A minibinder against MOB-like protein phocein

The target is MOB-like protein phocein, a member of the MOB family of adaptor proteins. Its site combines a long loop with a neighboring helical surface. The binding effects and structures described here come from computation, not from experiment.

Target sequence: MVMAEGTAVLRRNRPGTKAQDFYNWPDESFEEMDSTLAVQQYIQQNIRADCSNIDKILEPPEGQDEGVWKYEHLRQFCLELNGLAVKLQSECHPDTCTQMTATEQWIFLCAAHKTPKECPAIDYTRHTLDGAACLLNSNKYFPSRVSIKESSVAKLGSVCRRIYRIFSHAYFHHRQIFDEYENETFLCHRFTKFVMKYNLMSKDNLIVPILEEEVQNSVSGGE

Starting binder sequence: QPLTPDEEIVHALHEEAQDNPGDQRIARETRDAYKKLSRTTKDPYVKREAKRLARFLERNYIRQ

Modelled complex:
């Protein structure tokens, strides 16, 4: 559920918003935020404060409905993944990246067509993000942003599995772009912890070894 | 072009198969749904594509 007619209210972080623009909104306390957008604003504020502080970003405020929390985080991941998609355009070309793959075992066909189609990876990526946004804004599945039906929560796992392919494709086929964006945003790190925390993806399907890097970086804590 | 109800069902099954690669039950169910769609559809394009997609699942997702 998004903006009223008349365009007097600026929509925050729509699909296609660049990562650098995520911080253009003023800070507010959670209690002062508009109730229909409070969760989205709270998440974005915590990311702006320190995108590397993943545990803080993923910690829901007291009393927060878990379904709504998962839903709004997933919307935020889709928004930030548009930033990765923009950077991928510089290297992921239809002529050289003709299929959507991760480790080459499975070819993922694009569902944005009358029948599933073998799209170049960059086209698959764009279509997947557009489809995820369309689903998450669907009145059929998500008529309210303040309460989420249990049957609609299951759709969130499906979206997670589809958008994860963008991370894995970038990691295995466009590693410099993946690493530069990840160093700037910690997005794949946060996504991986998010889906593990809420059991939205099997560990076996999280094939980007993002948490192994975290283990190495945490060696000196009070142990 | 809008999808018919039968096409929507098969598209949803295919998405689920790709979300769970290696799951033989959903891959076989999806393959069988494409075979049924190829027999029942009135759209010659969908008929040809459903046959192709059933074979794609046989070759790439379904263990022999």
């Amino acid at each position: 559920m998004v903006m009223a007619e008349g365009t007097a209210v600026l929509r925050r972080n729509r699909p296609g918003t660049k990562a650098q623009d995520f911080y253009n909104w003023p800070d507010e306390s959670f209690e002062e935020m508009d109730s229909t957008l409070a969760v989205q604003q709270y998440i974005q504020q915590n990311i702006r404060a320190d995108c590397s502080n993943i545990d803080k970003i993923l910690e829901p405020p007291e009393g927060q409905d878990e379904g709504v929390w998962k839903y709004e985080h997933l919307r935020q991941f889709c928004l930030e993944l548009n930033g990765l998609a923009v950077k991928l355009q510089s290297e992921c070309h239809p002529d050289t990246c003709t299929q959507m793959t991760a480790t080459e075992q499975w070819i993922f066909l694009c569902a944005a067509h009358k029948t599933p189609k073998e799209c170049p990876a960059i086209d698959y990526t764009r279509h997947t993000l557009d489809g995820a946004a369309c689903l998450l804004n669907s009145n059929k599945y998500f008529p309210s942003r303040v309460s989420i039906k249990e049957s609609s929560v299951a759709k969130l796992g499906s979206v997670c599995r589809r958008i994860y392919r963008i991370f894995s494709h970038a990691y295995f086929h466009h590693r410099q772009i993946f690493d530069e964006y990840e160093n700037e945003t910690f997005l794949c790190h946060r996504f991986t912890k998010f889906v593990m925390k809420y059991n939205l993806m099997s560990k076996d399907n999280l094939i980007v070894p993002i948490l192994e890097e975290e283990v190495q970086n945490s060696v000196s804590g009070g142990e | 072009q809008p999808l018919t109800p039968d096409e929507e069902i098969v598209h949803a099954l295919h998405e689920e198969a790709q979300d769970n690669p290696g799951d033989q039950r959903i891959a076989r169910e999806t393959r069988d749904a494409y075979k049924k769609l190829s027999r029942t559809t009135k759209d010659p394009y969908v008929k040809r594509e459903a046959k192709r997609l059933a074979r794609f699942l046989e070759r790439n997702y379904i263990r022999q």

The target loop presents nonpolar W106, I107, F108, L109 and P116 alongside charged K114, K117 and E118, while the helical surface carries R161, R162 and R165. The binder has three helices and 64 residues, so every residue numbered above 100 belongs to the target. Each variant is compared with the parent sequence, the best design up to that point.

P2->Y, in the binder's N-terminal loop, is predicted to destabilize the complex greatly. The backbone of P2 hydrogen-bonds to target K114, whereas tyrosine hardly reaches that residue. Proline's constrained backbone may help position this end of the chain.

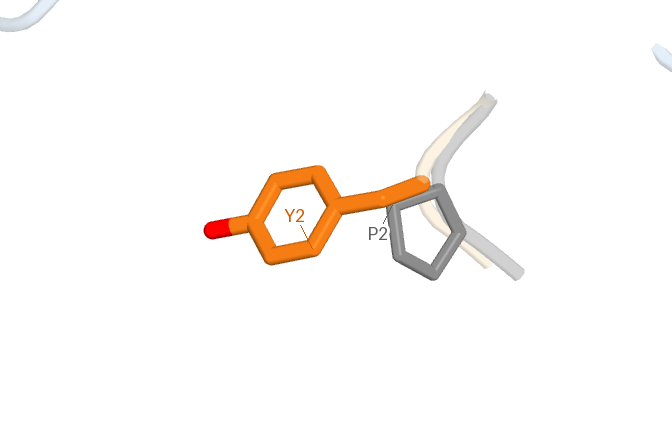
P2->Y, with the old binder overlaid on the new pose and no target residue near enough to draw; close-ups show old side chains in gray, new ones in orange and target residues in blue. Throughout, dashed lines are the polar contacts of just the one model drawn; some don't hold up in repeat predictions, and the text doesn't count them.

With Y61->V, in helix 3, predicted binding is sharply reduced. Tyrosine rests against target W106 and hydrogen-bonds to the I107 backbone. Valine keeps the W106 contact but has no polar side-chain group, and that bond disappears. Binder E49 and R52 also lose their hydrogen bonds to the loop.

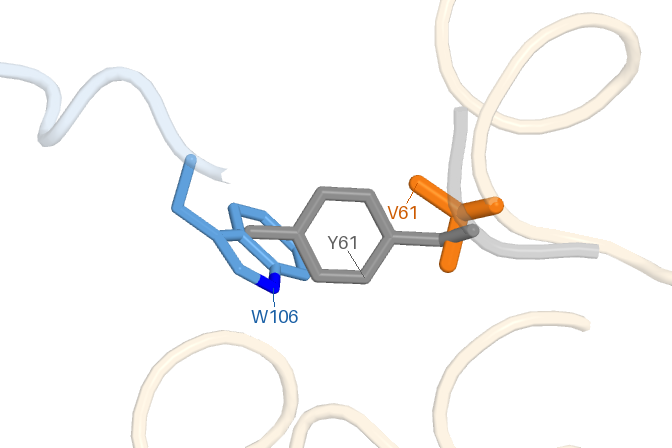
Y61->V beside target W106, with the old binder overlaid on the new pose.

Y61->H is predicted to stabilize the complex. Histidine retains both the W106 contact and the bond to the I107 backbone, and adds packing against I107. Binder A17 and Q18 now meet W106 too. A smaller ring that can still hydrogen-bond seems to fit more closely, and this variant becomes the parent sequence.

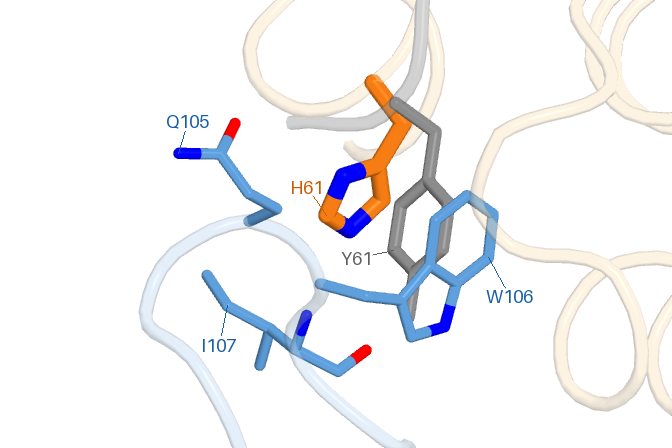
Y61->H with target Q105, W106 and I107, the old binder overlaid on the new pose.

E15->K, in helix 1, is computed to be highly unfavorable. In the parent sequence, the glutamate forms a salt bridge with target R165. Lysine gives this up and brings a positive charge near R162, probably replacing attraction with repulsion.

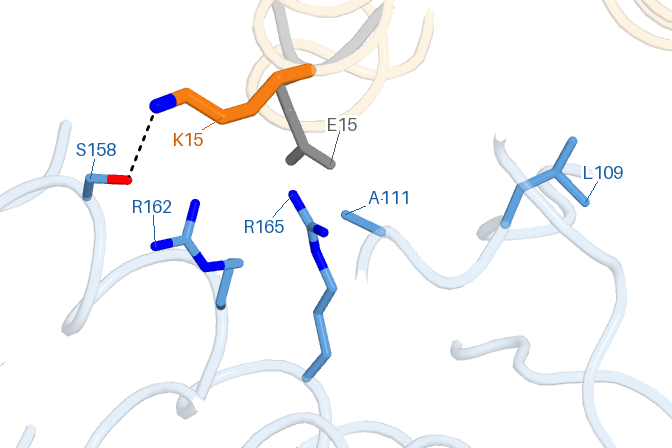
E15->K with target L109, A111, R162 and R165.

The A17->L variant, also in helix 1, is expected to be a much weaker binder. Alanine lies against target W106, but leucine finds no consistent partner, and binder Q18 loses its W106 contact as well. The larger side chain may not fit where a methyl group does.

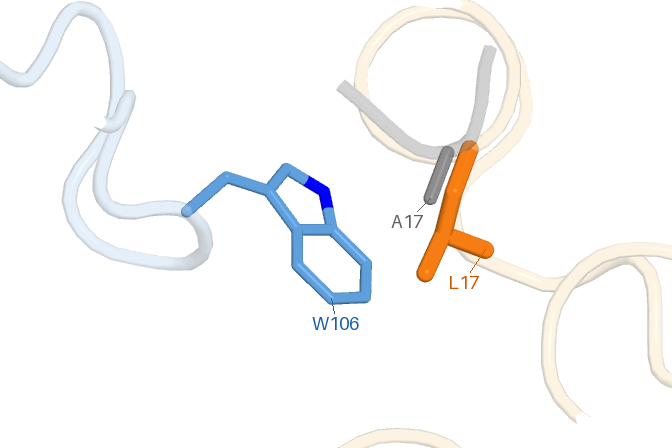
A17->L beside target W106.

D43->W, in the loop before helix 3, is far inferior by the score. Aspartate only grazes target K114, while tryptophan packs against it. Elsewhere, however, binder D19 loses its packing on R161, P21 leaves W106, and E49 loses its hydrogen bond to T115. The local gain apparently fails to offset these losses.

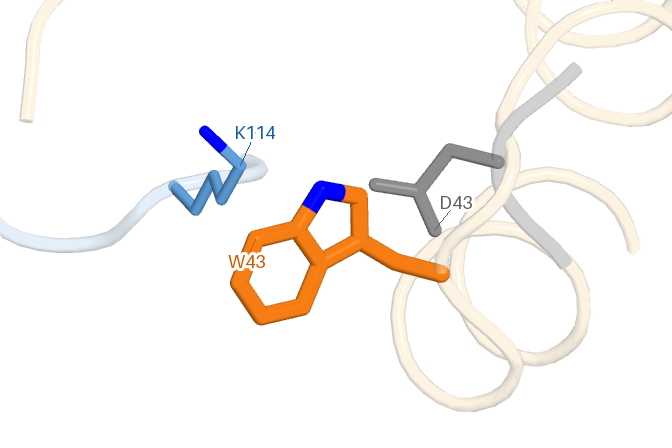
D43->W beside target K114.

For A17->M, predicted binding is greatly reduced. Flexible methionine does preserve the contact with target W106. Yet, as with leucine, binder H11 gains bonds to the target loop's backbone while E49 and R52 lose their hydrogen bonds to T115 and P116. Both results suggest that bulk at position 17 disturbs how the helices meet the loop.

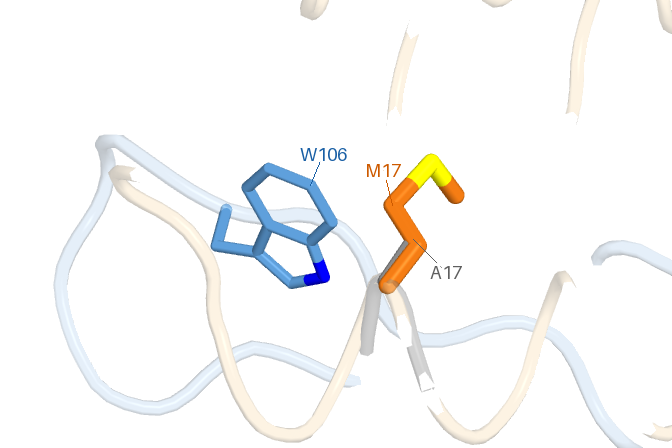
A17->M beside target W106.

L57->W, in helix 3, is computed to be favorable. Leucine contacts target W106, whereas tryptophan lies against L109, a nonpolar partner suited to its broad ring. Binder A27 now reaches W106, and Q18 hydrogen-bonds to W106 and R165 instead of the L109 backbone. Better coverage of this hydrophobic patch plausibly outweighs the loss of the E15 salt bridge to R165. The mutation is carried forward.

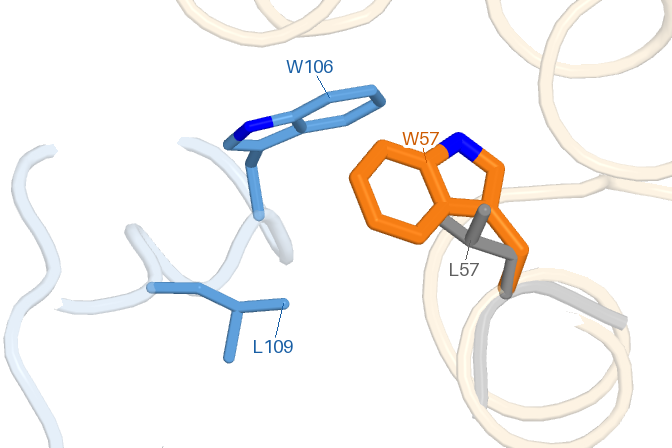
L57->W with target W106 and L109.

A54->T, in the same helix, leaves predicted binding essentially unchanged. Neither residue makes lasting contact with the target, which may explain the tolerance. The parent sequence keeps alanine.

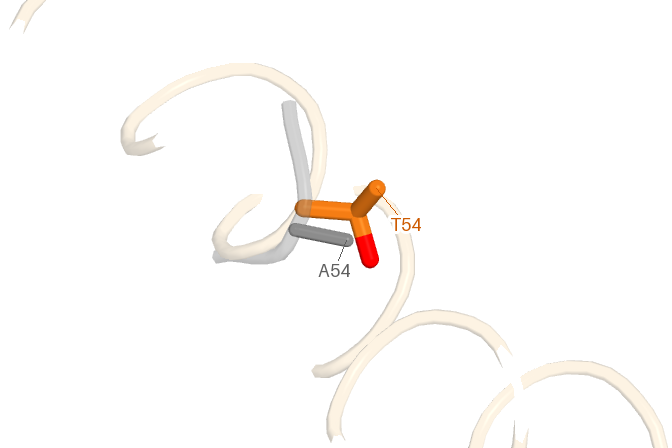
A54->T, with no target residue near enough to draw.

F56->K, also in helix 3, is predicted to destabilize the complex severely. Phenylalanine spreads across target I107, L109 and E118. Lysine exchanges that packing for a salt bridge with E118, and the binder shifts. An exposed ion pair, competing with water, is probably poor compensation for the lost nonpolar surface.

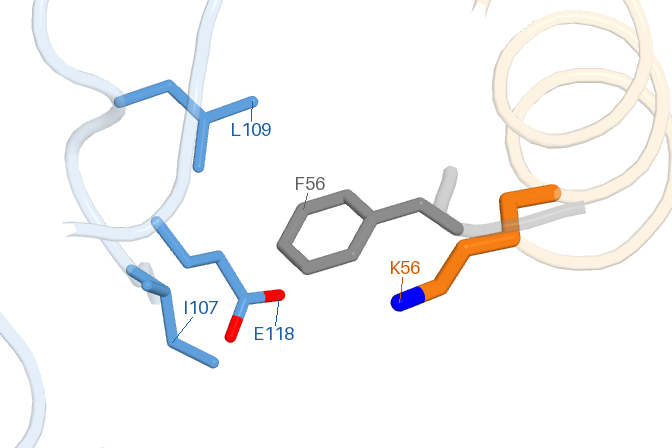
F56->K with target I107, L109 and E118.

H61->A gives what is expected to be a far weaker binder. Alanine still touches target W106, but the hydrogen bond to the I107 backbone is gone, the binder moves, and A17 leaves W106. Together with the valine result, this suggests that position 61 needs a ring able to hydrogen-bond, as tyrosine and histidine both are.

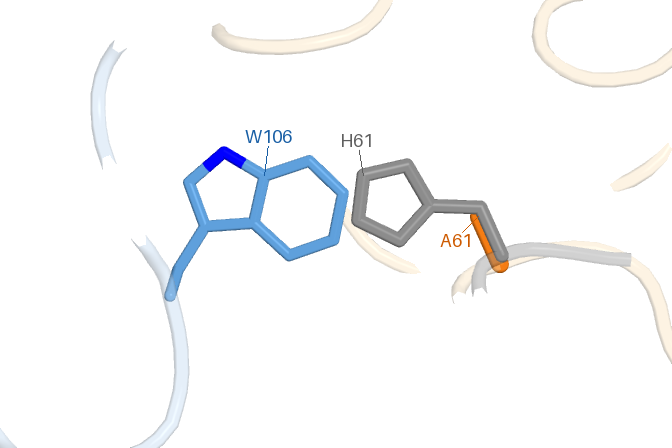
H61->A beside target W106, with the old binder overlaid on the new pose.

D19->R, in helix 1, is computed to be strongly unfavorable. Aspartate forms a salt bridge with target R161. Arginine retains the packing on R161 and the hydrogen bond from the binder backbone to target N205, but sets two positive charges side by side.

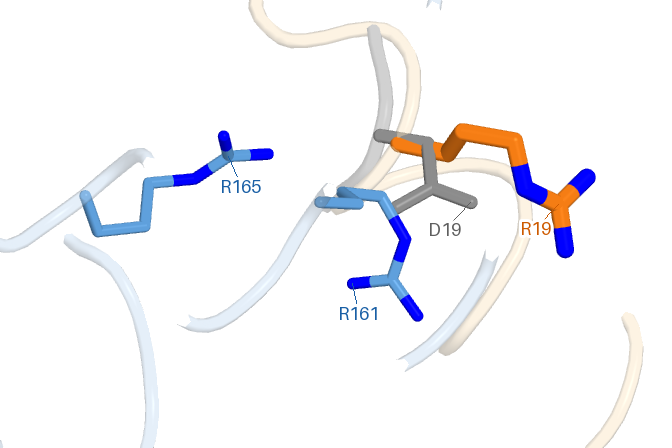
D19->R with target R161 and R165.

With D19->L, predicted binding is also greatly reduced. Leucine keeps the same packing and backbone bond and introduces no like charge, yet it cannot form the salt bridge. Repulsion alone therefore cannot account for both results, and the negative charge itself appears to matter.

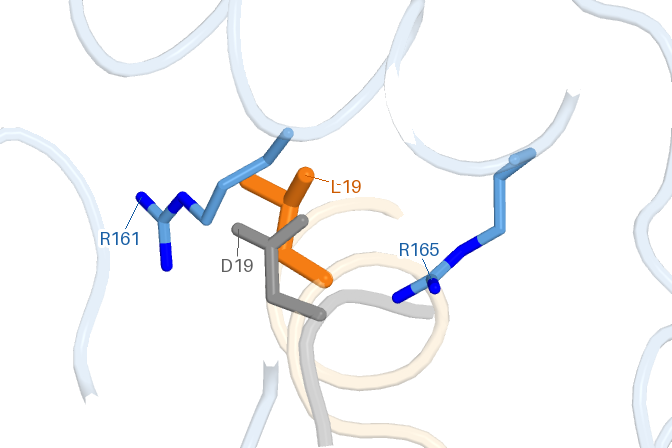
D19->L with target R161 and R165.

P21->D, in the loop after helix 1, is markedly inferior by the score. Both residues contact target W106 and F108, so the contacts do not explain the difference. Losing proline's rigidity or placing a carboxylate against aromatic rings could contribute.

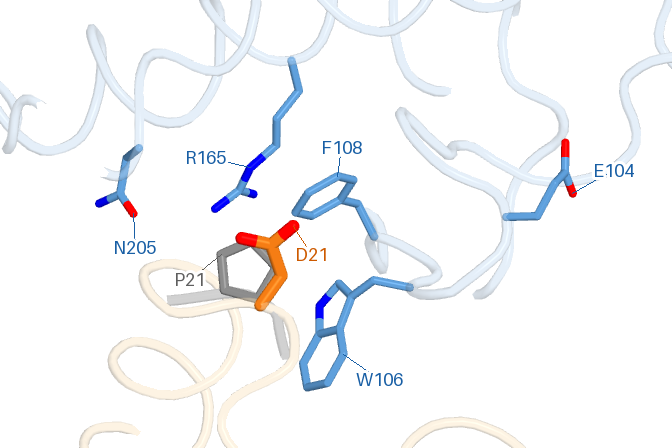
P21->D with target E104, W106, F108, R165 and N205.

For H14->V, in helix 1, predicted binding is improved. Histidine touches target L109 and P116, while valine touches only P116. The binder shifts, bringing V10 onto P116, H11 onto A111 and E7 into a salt bridge with K114, although Q18 loses its bonds to W106 and R165. A compact nonpolar side chain may let the helix settle better against the loop. This variant becomes the parent sequence.

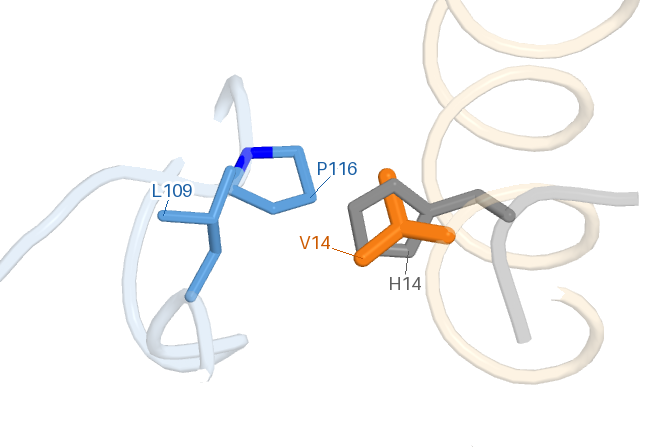
H14->V with target L109 and P116.

N60->D, in helix 3, is predicted to destabilize the complex. Asparagine packs against target I107, but the similarly sized aspartate only brushes it. A charged group is harder to strip of water than an amide, which may disfavor it beside this nonpolar residue.

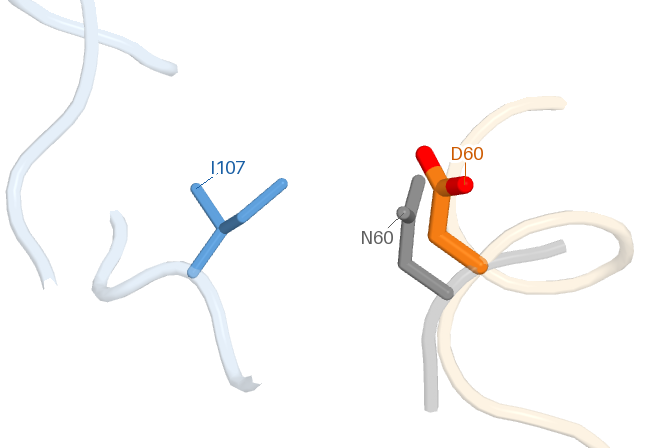
N60->D beside target I107.

After L37->A, in helix 2, predicted binding is about the same. Leucine makes only marginal contact with target T115, and alanine has no stable contact. Binder Y34 gains packing on P116 while E7 loses its salt bridge to K114, changes that may offset each other. Leucine is retained.

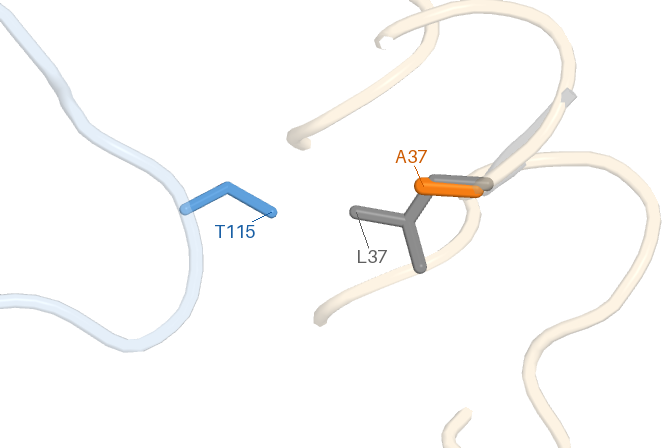
L37->A beside target T115.

The best design overall combines Y61->H, L57->W and H14->V. It is expected to be a much stronger binder than the starting sequence, and its interface is modelled with confidence.

Final binder sequence: QPLTPDEEIVHALVEEAQDNPGDQRIARETRDAYKKLSRTTKDPYVKREAKRLARFWERNHIRQ

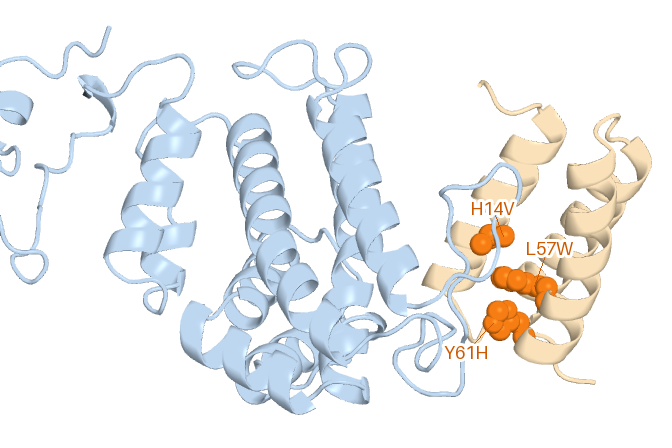
The final complex, with the target in pale blue, the binder in pale orange and the side chains that differ from the start as orange spheres.

The predictions favor a binder that covers the target's hydrophobic loop and complements its arginines. Aromatic F56 and W57 cover W106, I107 and L109 between them, with neutral N60 beside I107. Position 61 does best with histidine, which combines ring packing with a hydrogen bond to the I107 backbone. On helix 1, compact side chains are preferred, valine at 14 against P116 and alanine at 17 against W106, while acidic E15 and D19 pair with R161, R162 and R165. In the final model, binder H11 and Q18 add hydrogen bonds to the loop backbone, and E7 and R52 pair with K114 and E118, though these positions are not tested by mutation.

The predictions argue against positive charge at binder positions 15 and 19, removal of the acid at 19, bulk at 17 or 43, small aliphatic residues at 61, and charge in place of F56 or N60. They also favor keeping the prolines at 2 and 21. Positions 37 and 54, which have little or no contact with the target, tolerate the substitutions tried.